Binding a protein surface that mixes oily side chains with charged and polar groups poses a chemical problem: the binder must cover the first kind while leaving the second with partners or access to water. Here that surface belongs to a peptidase S24-like protein from Neisseriaceae, and the partner is a 91-residue minibinder.

Target: MSKTPSAIPARLIGNSGKPIDQAEKQPAPLELSNELADRLGIHLENCGFFMADGIAMKPTFEGECLILADLSDTILKDGKIYCLEIGAHRWVRRVQVLLDKIILMADNPDYADMEISGEDLNRLNVLGRVRGVWRTFP

Starting binder: GPGPYTGTRTRPYDAADATEAMAIVVAGVNNARRDRIAEVTLPINISAVSDADIERLIAVIRRFDVRVEIERGRRGAPERRVLVVTRRFPQ

Predicted structure:
């Protein structure tokens, strides 16, 4: 077990856009080995964990997943996956950056892209870049 | 001493094109709003961005209620241009 300097509480992120209930009990912080993080090129002190659910990012990930996000990496790059907040709702999407708009793309082709442009650009907060996903198989 | 709080990065962000510069502004301004920072200053190296694309970029980012200034390089780096984007949030 590595002695990681950061305890990062897991946060619930729903792909359905559900708001965070502040009355929800906070789980114990999750820890990752600093040695493993170094081998993967991840700076744990900047990371958080998010719970994703749903099938919008299938086949990249689906169902209840624990997502590792780099919370310091908030400048959107084409083709990368981000945790995003629009109003009171949170999303995990692949992005395309254009001069006057940001397109939030679901990897599942059954889901429509979301275009963020004009005044809606003021409502978009980038929480962090997805660096990893843990999921279990029944 | 120094003035009010600023959310200022002193080393410019590098932008290879106008879309990268726009992404920097979106992240910088909106995250400063979320974190309740009184003022944010985003210096962006736009030396690689054409004059036409700089004009289009400025038109897009005005929606963030920002002040925009362009600082040009000195004689040793005359092509260097830094877009300085500043947003102050009312208290």
């Amino acid at each position: 077990m590595s002695k990681t300097p950061s305890a990062i509480p897991a946060r619930l992120i729903g792909n359905s856009g559900k708001p965070i209930d502040q009355a929800e009990k906070q789980p114990a912080p999750l820890e990752l080995s600093n040695e493993l993080a170094d081998r993967l090129g991840i700076h744990l002190e900047n990371c958080g964990f998010f719970m994703a659910d749903g099938i919008a990012m299938k086949p990249t990930f689906e169902g209840e997943c624990l997502i590792l996000a780099d919370l310091s990496d908030t400048i959107l790059k084409d083709g990368k996956i981000y945790c995003l907040e629009i109003g009171a709702h949170r999303w995990v999407r692949r992005v395309q950056v254009l001069l006057d708009k940001i397109i939030l793309m679901a990897d599942n082709p059954d889901y429509a892209d979301m275009e963020i442009s004009g005044e809606d650009l003021n409502r978009l907060n980038v929480l962090g870049r997805v660096r990893g996903v843990w999921r279990t198989f029944p | 001493g120094p003035g009010p709080y600023t959310g200022t990065r002193t080393r410019p962000y590098d932008a290879a094109d106008a879309t990268e510069a726009m992404a920097i502004v979106v992240a910088g301004v909106n995250n400063a709003r979320r974190d309740r920072i009184a003022e944010v200053t985003l210096p962006i190296n736009i030396s690689a961005v054409s004059d036409a694309d700089i004009e289009r970029l400025i038109a897009v980012i005005r929606r963030f209620d920002v002040r925009v200034e362009i600082e040009r390089g000195r004689r040793g780096a005359p092509e260097r241009r830094v877009l300085v984007v500043t947003r102050r949030f009312p208290q």

All structures and binding changes here are computed, reflecting how a prediction rates each variant's interface, and none is measured. Each design is compared with the template, the best binder so far. Residues belong to the binder unless marked as the target's.

## Design 1: position 12

Problem: What does Pro12Phe do in a binder loop?

Solution: The predicted effect is positive, and this design becomes the template. Neither residue keeps a lasting hold on the target, so contacts leave the gain unexplained.

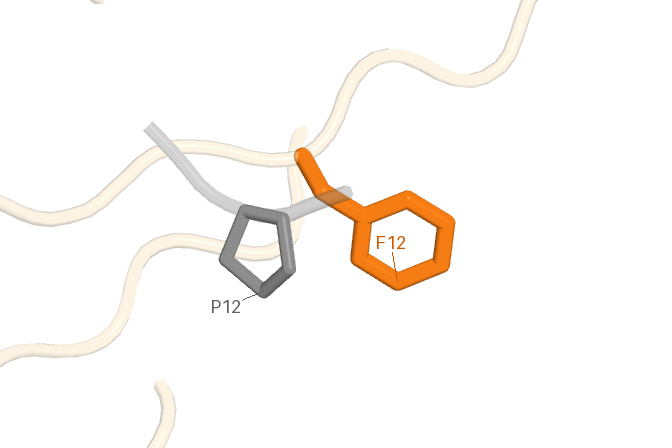
Pro12Phe, with no target residue close enough to draw; close-ups show old side chains in gray, new ones in orange and target residues in blue. Here and below, any dashes link polar atoms that lie close in one sampled model; a bond that most other predictions lack is treated as absent in the text.

## Design 2: positions 23 and 63

Problem: How does Ala23Met + Arg63Ala, one mutation in each helix, fare?

Solution: This design is expected to be a stronger binder, and both mutations carry forward. Ala23 only grazes target Ile75, Leu76 and Val97, whereas Met23 settles against target Leu76, Val97 and Ile102. Position 63 gives up faint contact with target Gly118 and Asn122, while Glu20 gains a salt bridge to target Lys77. Methionine plausibly fills a hydrophobic hollow, but neither mutation can be credited alone.

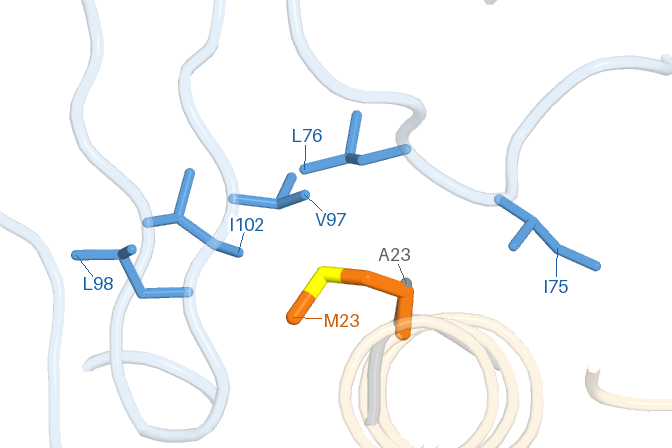
Ala23Met beside target Ile75, Leu76, Val97, Leu98 and Ile102.

## Design 3: position 30

Problem: What follows from Asn30Ile in the first helix?

Solution: The predicted effect is strongly negative, so the template stays. Asn30 hydrogen-bonds to the backbone of target Leu121 and Leu124 and rests against target Asn122. Isoleucine's side chain cannot make such bonds, which may be why the variant finds no reliable binding position.

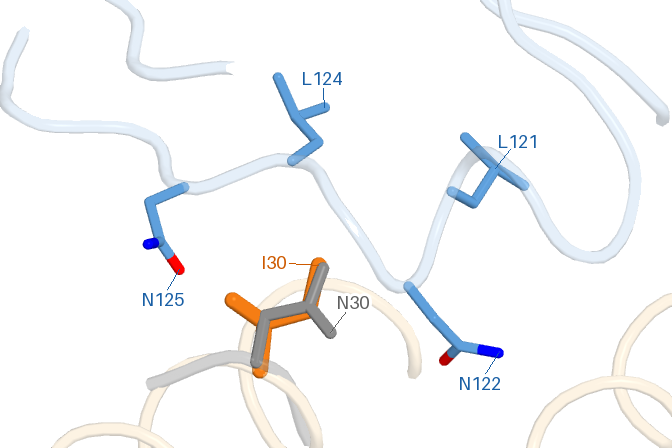
Asn30Ile near target Leu121, Asn122, Leu124 and Asn125.

## Design 4: position 66

Problem: How does the loop after the second helix take Val66Pro?

Solution: A stronger binder is expected, and it becomes the template. Val66 stays clear of the target, while Pro66 brushes target Glu119. Elsewhere, Thr19 gains packing and a hydrogen bond to the backbone of target Leu99. Proline may help by stiffening the loop.

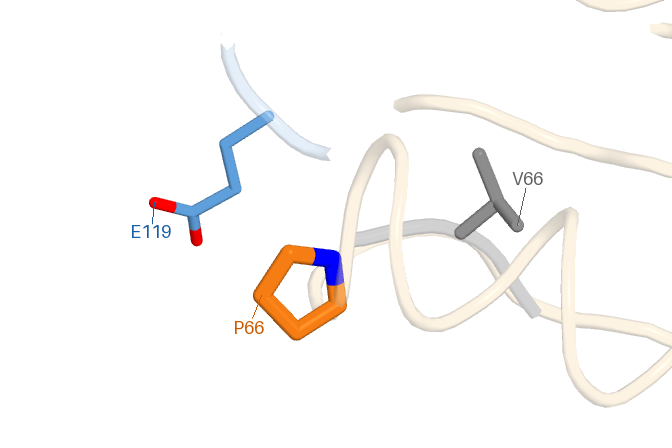
Val66Pro near target Glu119, with the old binder laid onto the new pose.

## Design 5: position 57

Problem: What does Leu57Val do in the second helix?

Solution: This is expected to be a much weaker binder and is dropped. Both residues only skim target Leu99, but Thr19 loses contact with target Val97 and its bond to target Leu99. Shorter, beta-branched valine may support the helices less well.

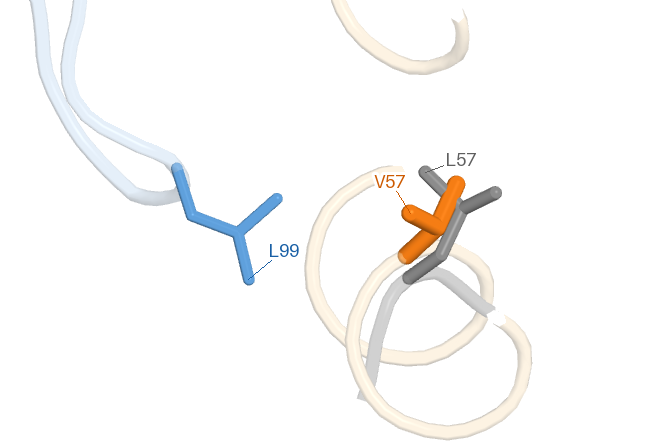
Leu57Val near target Leu99.

## Design 6: position 27

Problem: How does the first helix respond to Ala27Gln?

Solution: The predicted effect is large and negative, so Ala27 stays. Alanine sits against target Ile75, and glutamine also reaches target Thr74 and Val126. Yet Tyr13 loses target Ile75 and Thr19 loses target Leu99, suggesting that the longer side chain nudges the binder out of place.

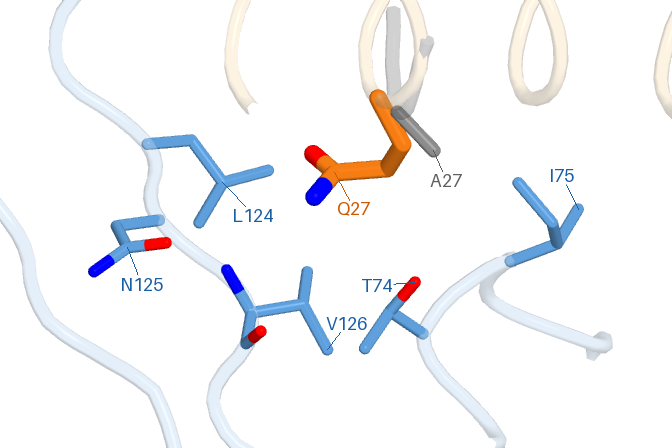
Ala27Gln among target Thr74, Ile75, Leu124, Asn125 and Val126.

## Design 7: position 57

Problem: What comes of Leu57Pro, midway along the second helix?

Solution: A far weaker binder is expected, and the template holds. Leucine's contact with target Leu99 is slight, yet with proline the complex cannot be placed with confidence. Lacking a backbone NH, proline probably disrupts the helix.

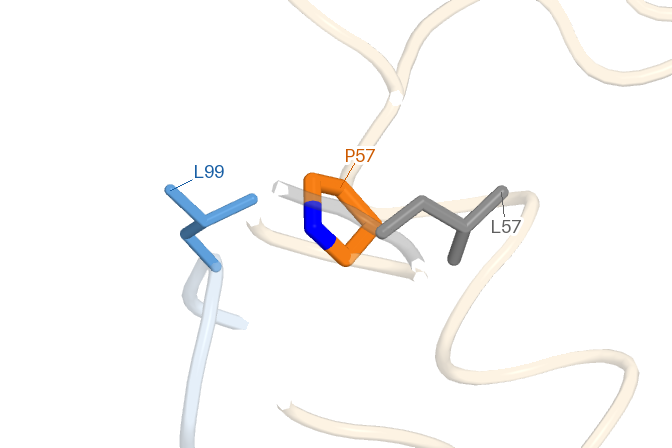
Leu57Pro near target Leu99.

## Design 8: position 30

Problem: Asn30Asp keeps the shape and adds a charge; with what result?

Solution: The predicted effect is sharply negative, so Asn30 remains. The binding position again becomes uncertain. Asparagine can donate hydrogen bonds to the backbone of target Leu121 and Leu124, but charged aspartate only accepts them. Together with isoleucine, this points to a need for a donor.

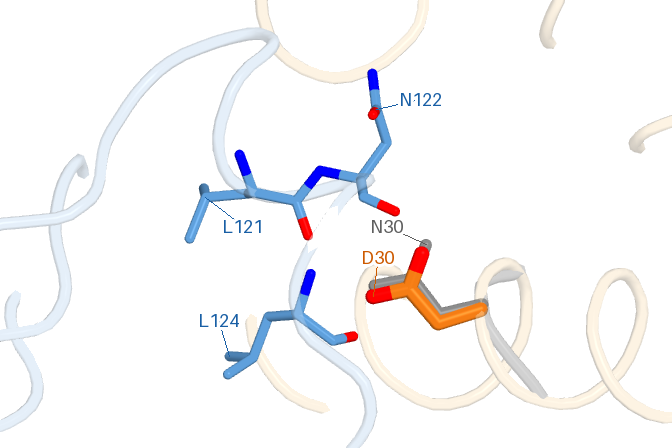
Asn30Asp laid onto the template's pose, near target Leu121, Asn122 and Leu124.

## Design 9: position 23

Problem: What does an aromatic ring do in Met23Phe?

Solution: The predicted effect is about neutral, and Met23 is kept. Phenylalanine retains target Val97 and Ile102 and trades target Leu76 for Leu121. Pro66 moves against target Glu119, while Thr19 loses its bond to target Leu99. The hollow seems to accept either large hydrophobic residue.

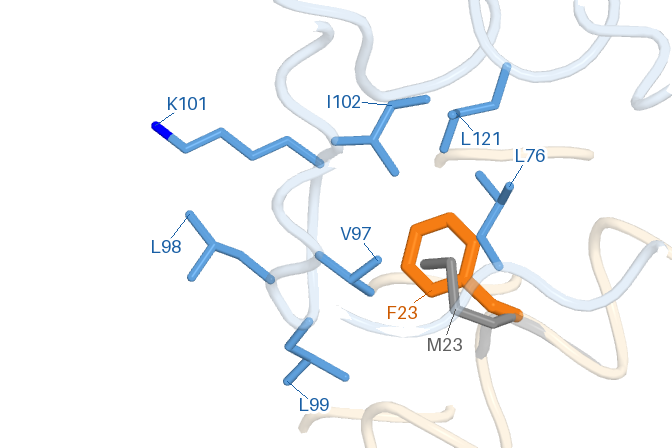
Met23Phe among target Leu76, Val97, Ile102 and Leu121.

## Design 10: position 56

Problem: How does Arg56Phe fare in the second helix?

Solution: It is expected to be a much weaker binder and is set aside. Both side chains lie against target Leu99. Ala18 gains contact with that leucine, but Thr19 loses its packing and bond there. A rigid ring may fit this edge less well than flexible, charged arginine.

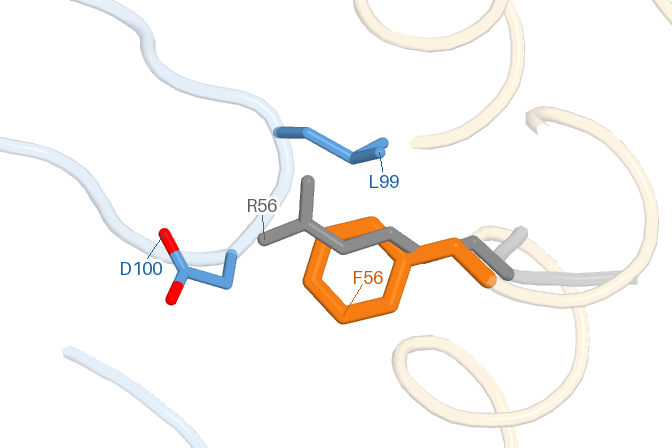
Arg56Phe beside target Leu99 and Asp100.

## Design 11: positions 33 and 56

Problem: What happens with Arg33Leu + Arg56Lys, one in each helix?

Solution: The predicted effect is strongly negative, and both arginines stay. Leu33 loses arginine's light touch on target Asn122. Lys56 only grazes target Leu99, which also slips away from Thr19 and Met22. Keeping the charge at position 56 does not protect this pair, though the blame cannot be divided.

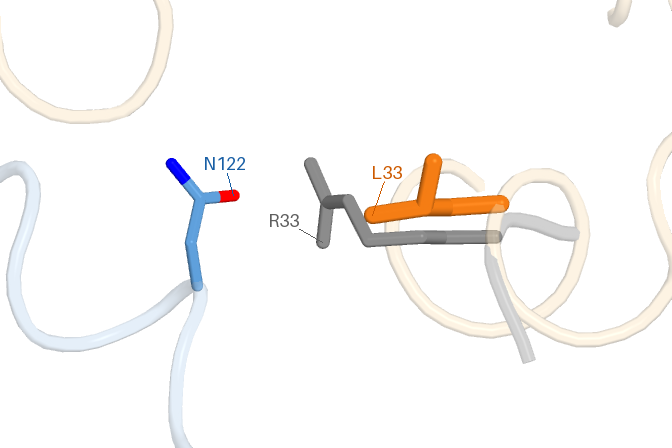
Arg33Leu near target Asn122.

## Design 12: positions 20 and 60

Problem: How do the helices take the tyrosines of Glu20Tyr + Val60Tyr?

Solution: A far weaker binder is expected, so neither is kept. No dependable arrangement of the complex emerges. Tyrosine cannot replace the salt bridge from Glu20 to target Lys77, and it may crowd the spot where Val60 meets target Leu99 and Asp100. Either mutation, or both, could be responsible.

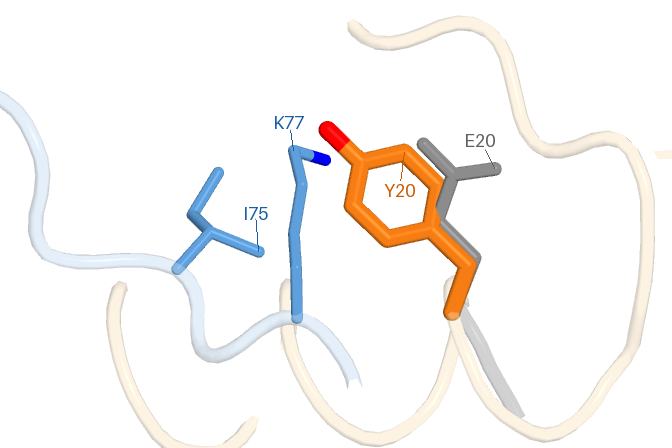
Glu20Tyr laid onto the template's pose, near target Ile75 and Lys77.

## Design 13: position 64

Problem: What does Phe64Arg do at the end of the second helix?

Solution: The predicted effect is heavily negative, and Phe64 stays. Its ring covers target Leu121 and Asn122. Arginine keeps the leucine contact and hydrogen-bonds to the backbone of target Gly118, but loses the asparagine. The new bond apparently cannot repay the loss of a broad nonpolar face.

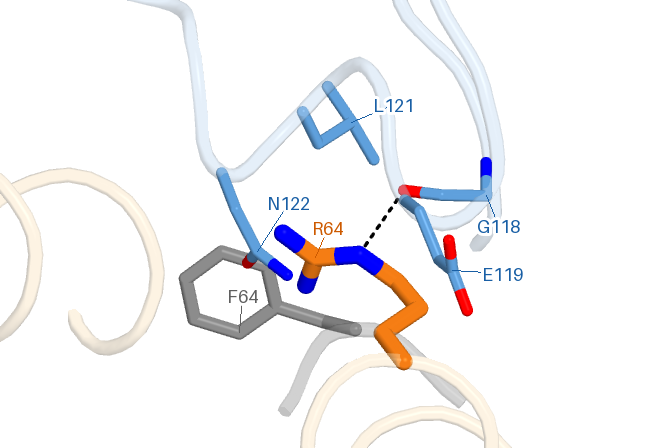
Phe64Arg among target Gly118, Glu119, Leu121 and Asn122.

## Design 14: position 33

Problem: What comes of Arg33Thr in the first helix?

Solution: This design is expected to be a much weaker binder and is dropped. Arginine's faint contact with target Asn122 disappears, as does the bond from Thr19 to target Leu99. These small changes do not readily explain so large a loss.

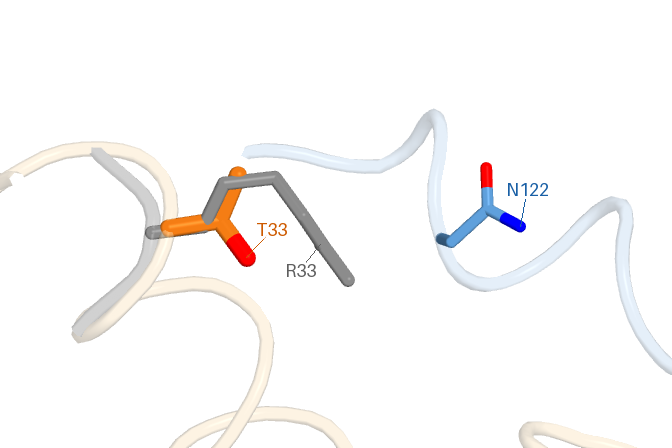
Arg33Thr near target Asn122.

## Design 15: position 56

Problem: How does the polar, uncharged substitution Arg56Gln fare?

Solution: The predicted effect is negative, though milder than with phenylalanine, and Arg56 remains. Glutamine still rests against target Leu99, so contacts do not show the cause. Arginine's reach and its charge near target Asp100 may both matter.

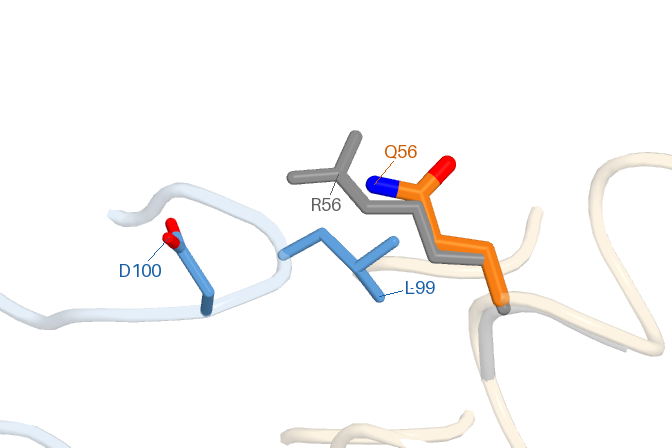
Arg56Gln beside target Leu99 and Asp100.

## Design 16: position 63

Problem: What follows from Ala63Pro, late in the second helix?

Solution: A far weaker binder is expected, leaving the template unchanged. Ala63 shares a backbone-to-backbone hydrogen bond with target Glu119, whereas the proline variant has no trustworthy binding position. Proline probably distorts the backbone that makes this bond.

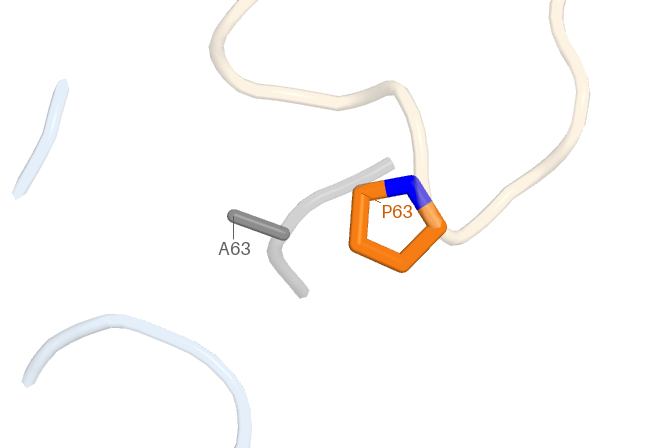
Ala63Pro laid onto the template's pose, with no target residue close enough to draw.

## Design 17: position 18

Problem: What does Ala18Ser do early in the first helix?

Solution: Predicted binding is essentially unchanged, and Ala18 is kept. Both small residues just brush target Leu99. Thr19 loses its bond to that leucine's backbone here too, so that loss alone seems unable to explain the large drops elsewhere.

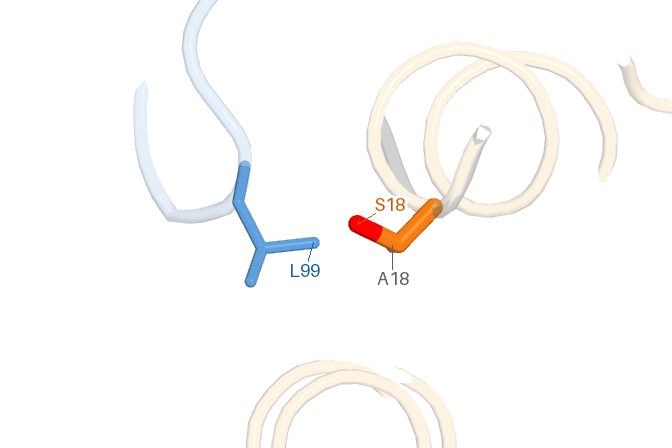
Ala18Ser near target Leu99.

## Design 18: position 57

Problem: How does the second helix respond to Leu57Phe?

Solution: It is expected to be a weaker binder, so Leu57 stays. Both residues skim target Leu99, but Thr19 loses its packing and bond there. Phenylalanine costs less than valine or proline, suggesting that hydrophobic bulk helps but leucine's shape suits the helix best.

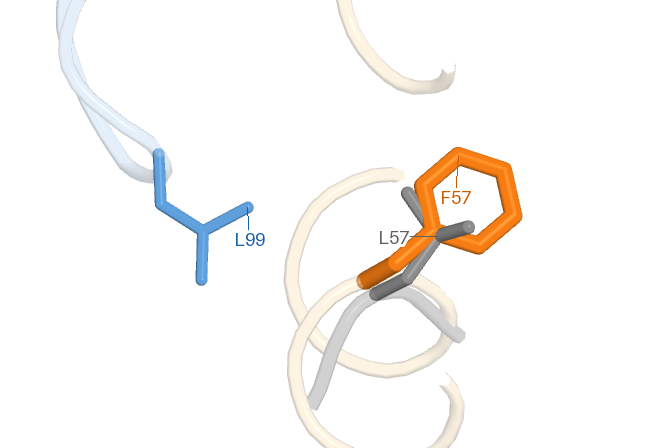
Leu57Phe near target Leu99.

## What this target wants

The best design carries Pro12Phe + Ala23Met + Arg63Ala + Val66Pro. It is expected to be a much stronger binder than the start, and its interface is predicted with confidence.

Final binder: GPGPYTGTRTRFYDAADATEAMMIVVAGVNNARRDRIAEVTLPINISAVSDADIERLIAVIRAFDPRVEIERGRRGAPERRVLVVTRRFPQ

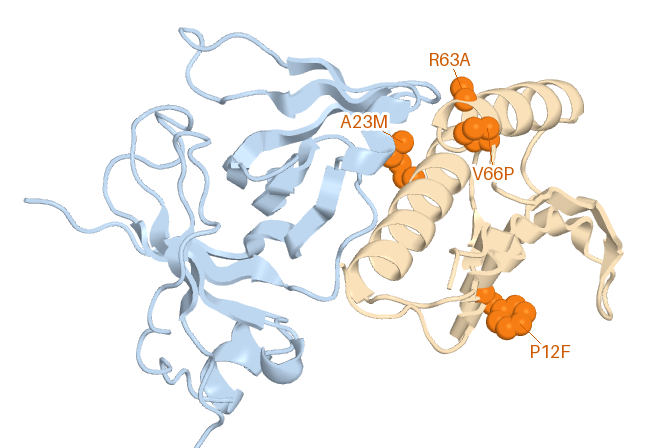
The final complex, with the target pale blue, the binder pale orange and side chains that differ from the start as orange spheres.

The predictions favor methionine or phenylalanine at position 23 against target Val97 and Ile102, small Ala27 against target Ile75, and aromatic Phe64 over target Leu121. Tyr13 and Ile24 also cover target Ile75, while Thr19, Met22, Arg56 and Val60 surround target Leu99.

Among polar contacts, they favor the amide of Asn30 facing the target backbone. Asn31 bonds to target Thr74, Glu20 pairs with target Lys77, and the Ala63 backbone meets target Glu119, though their separate contributions are untested. Phe12, Arg33, Leu57 and Pro66 are favored despite little or no contact.

The predictions argue against proline at helical positions 57 and 63, glutamine's extra bulk at 27, charge at 30 or 64, an oily side chain at 30, and replacing the arginines at 33 and 56.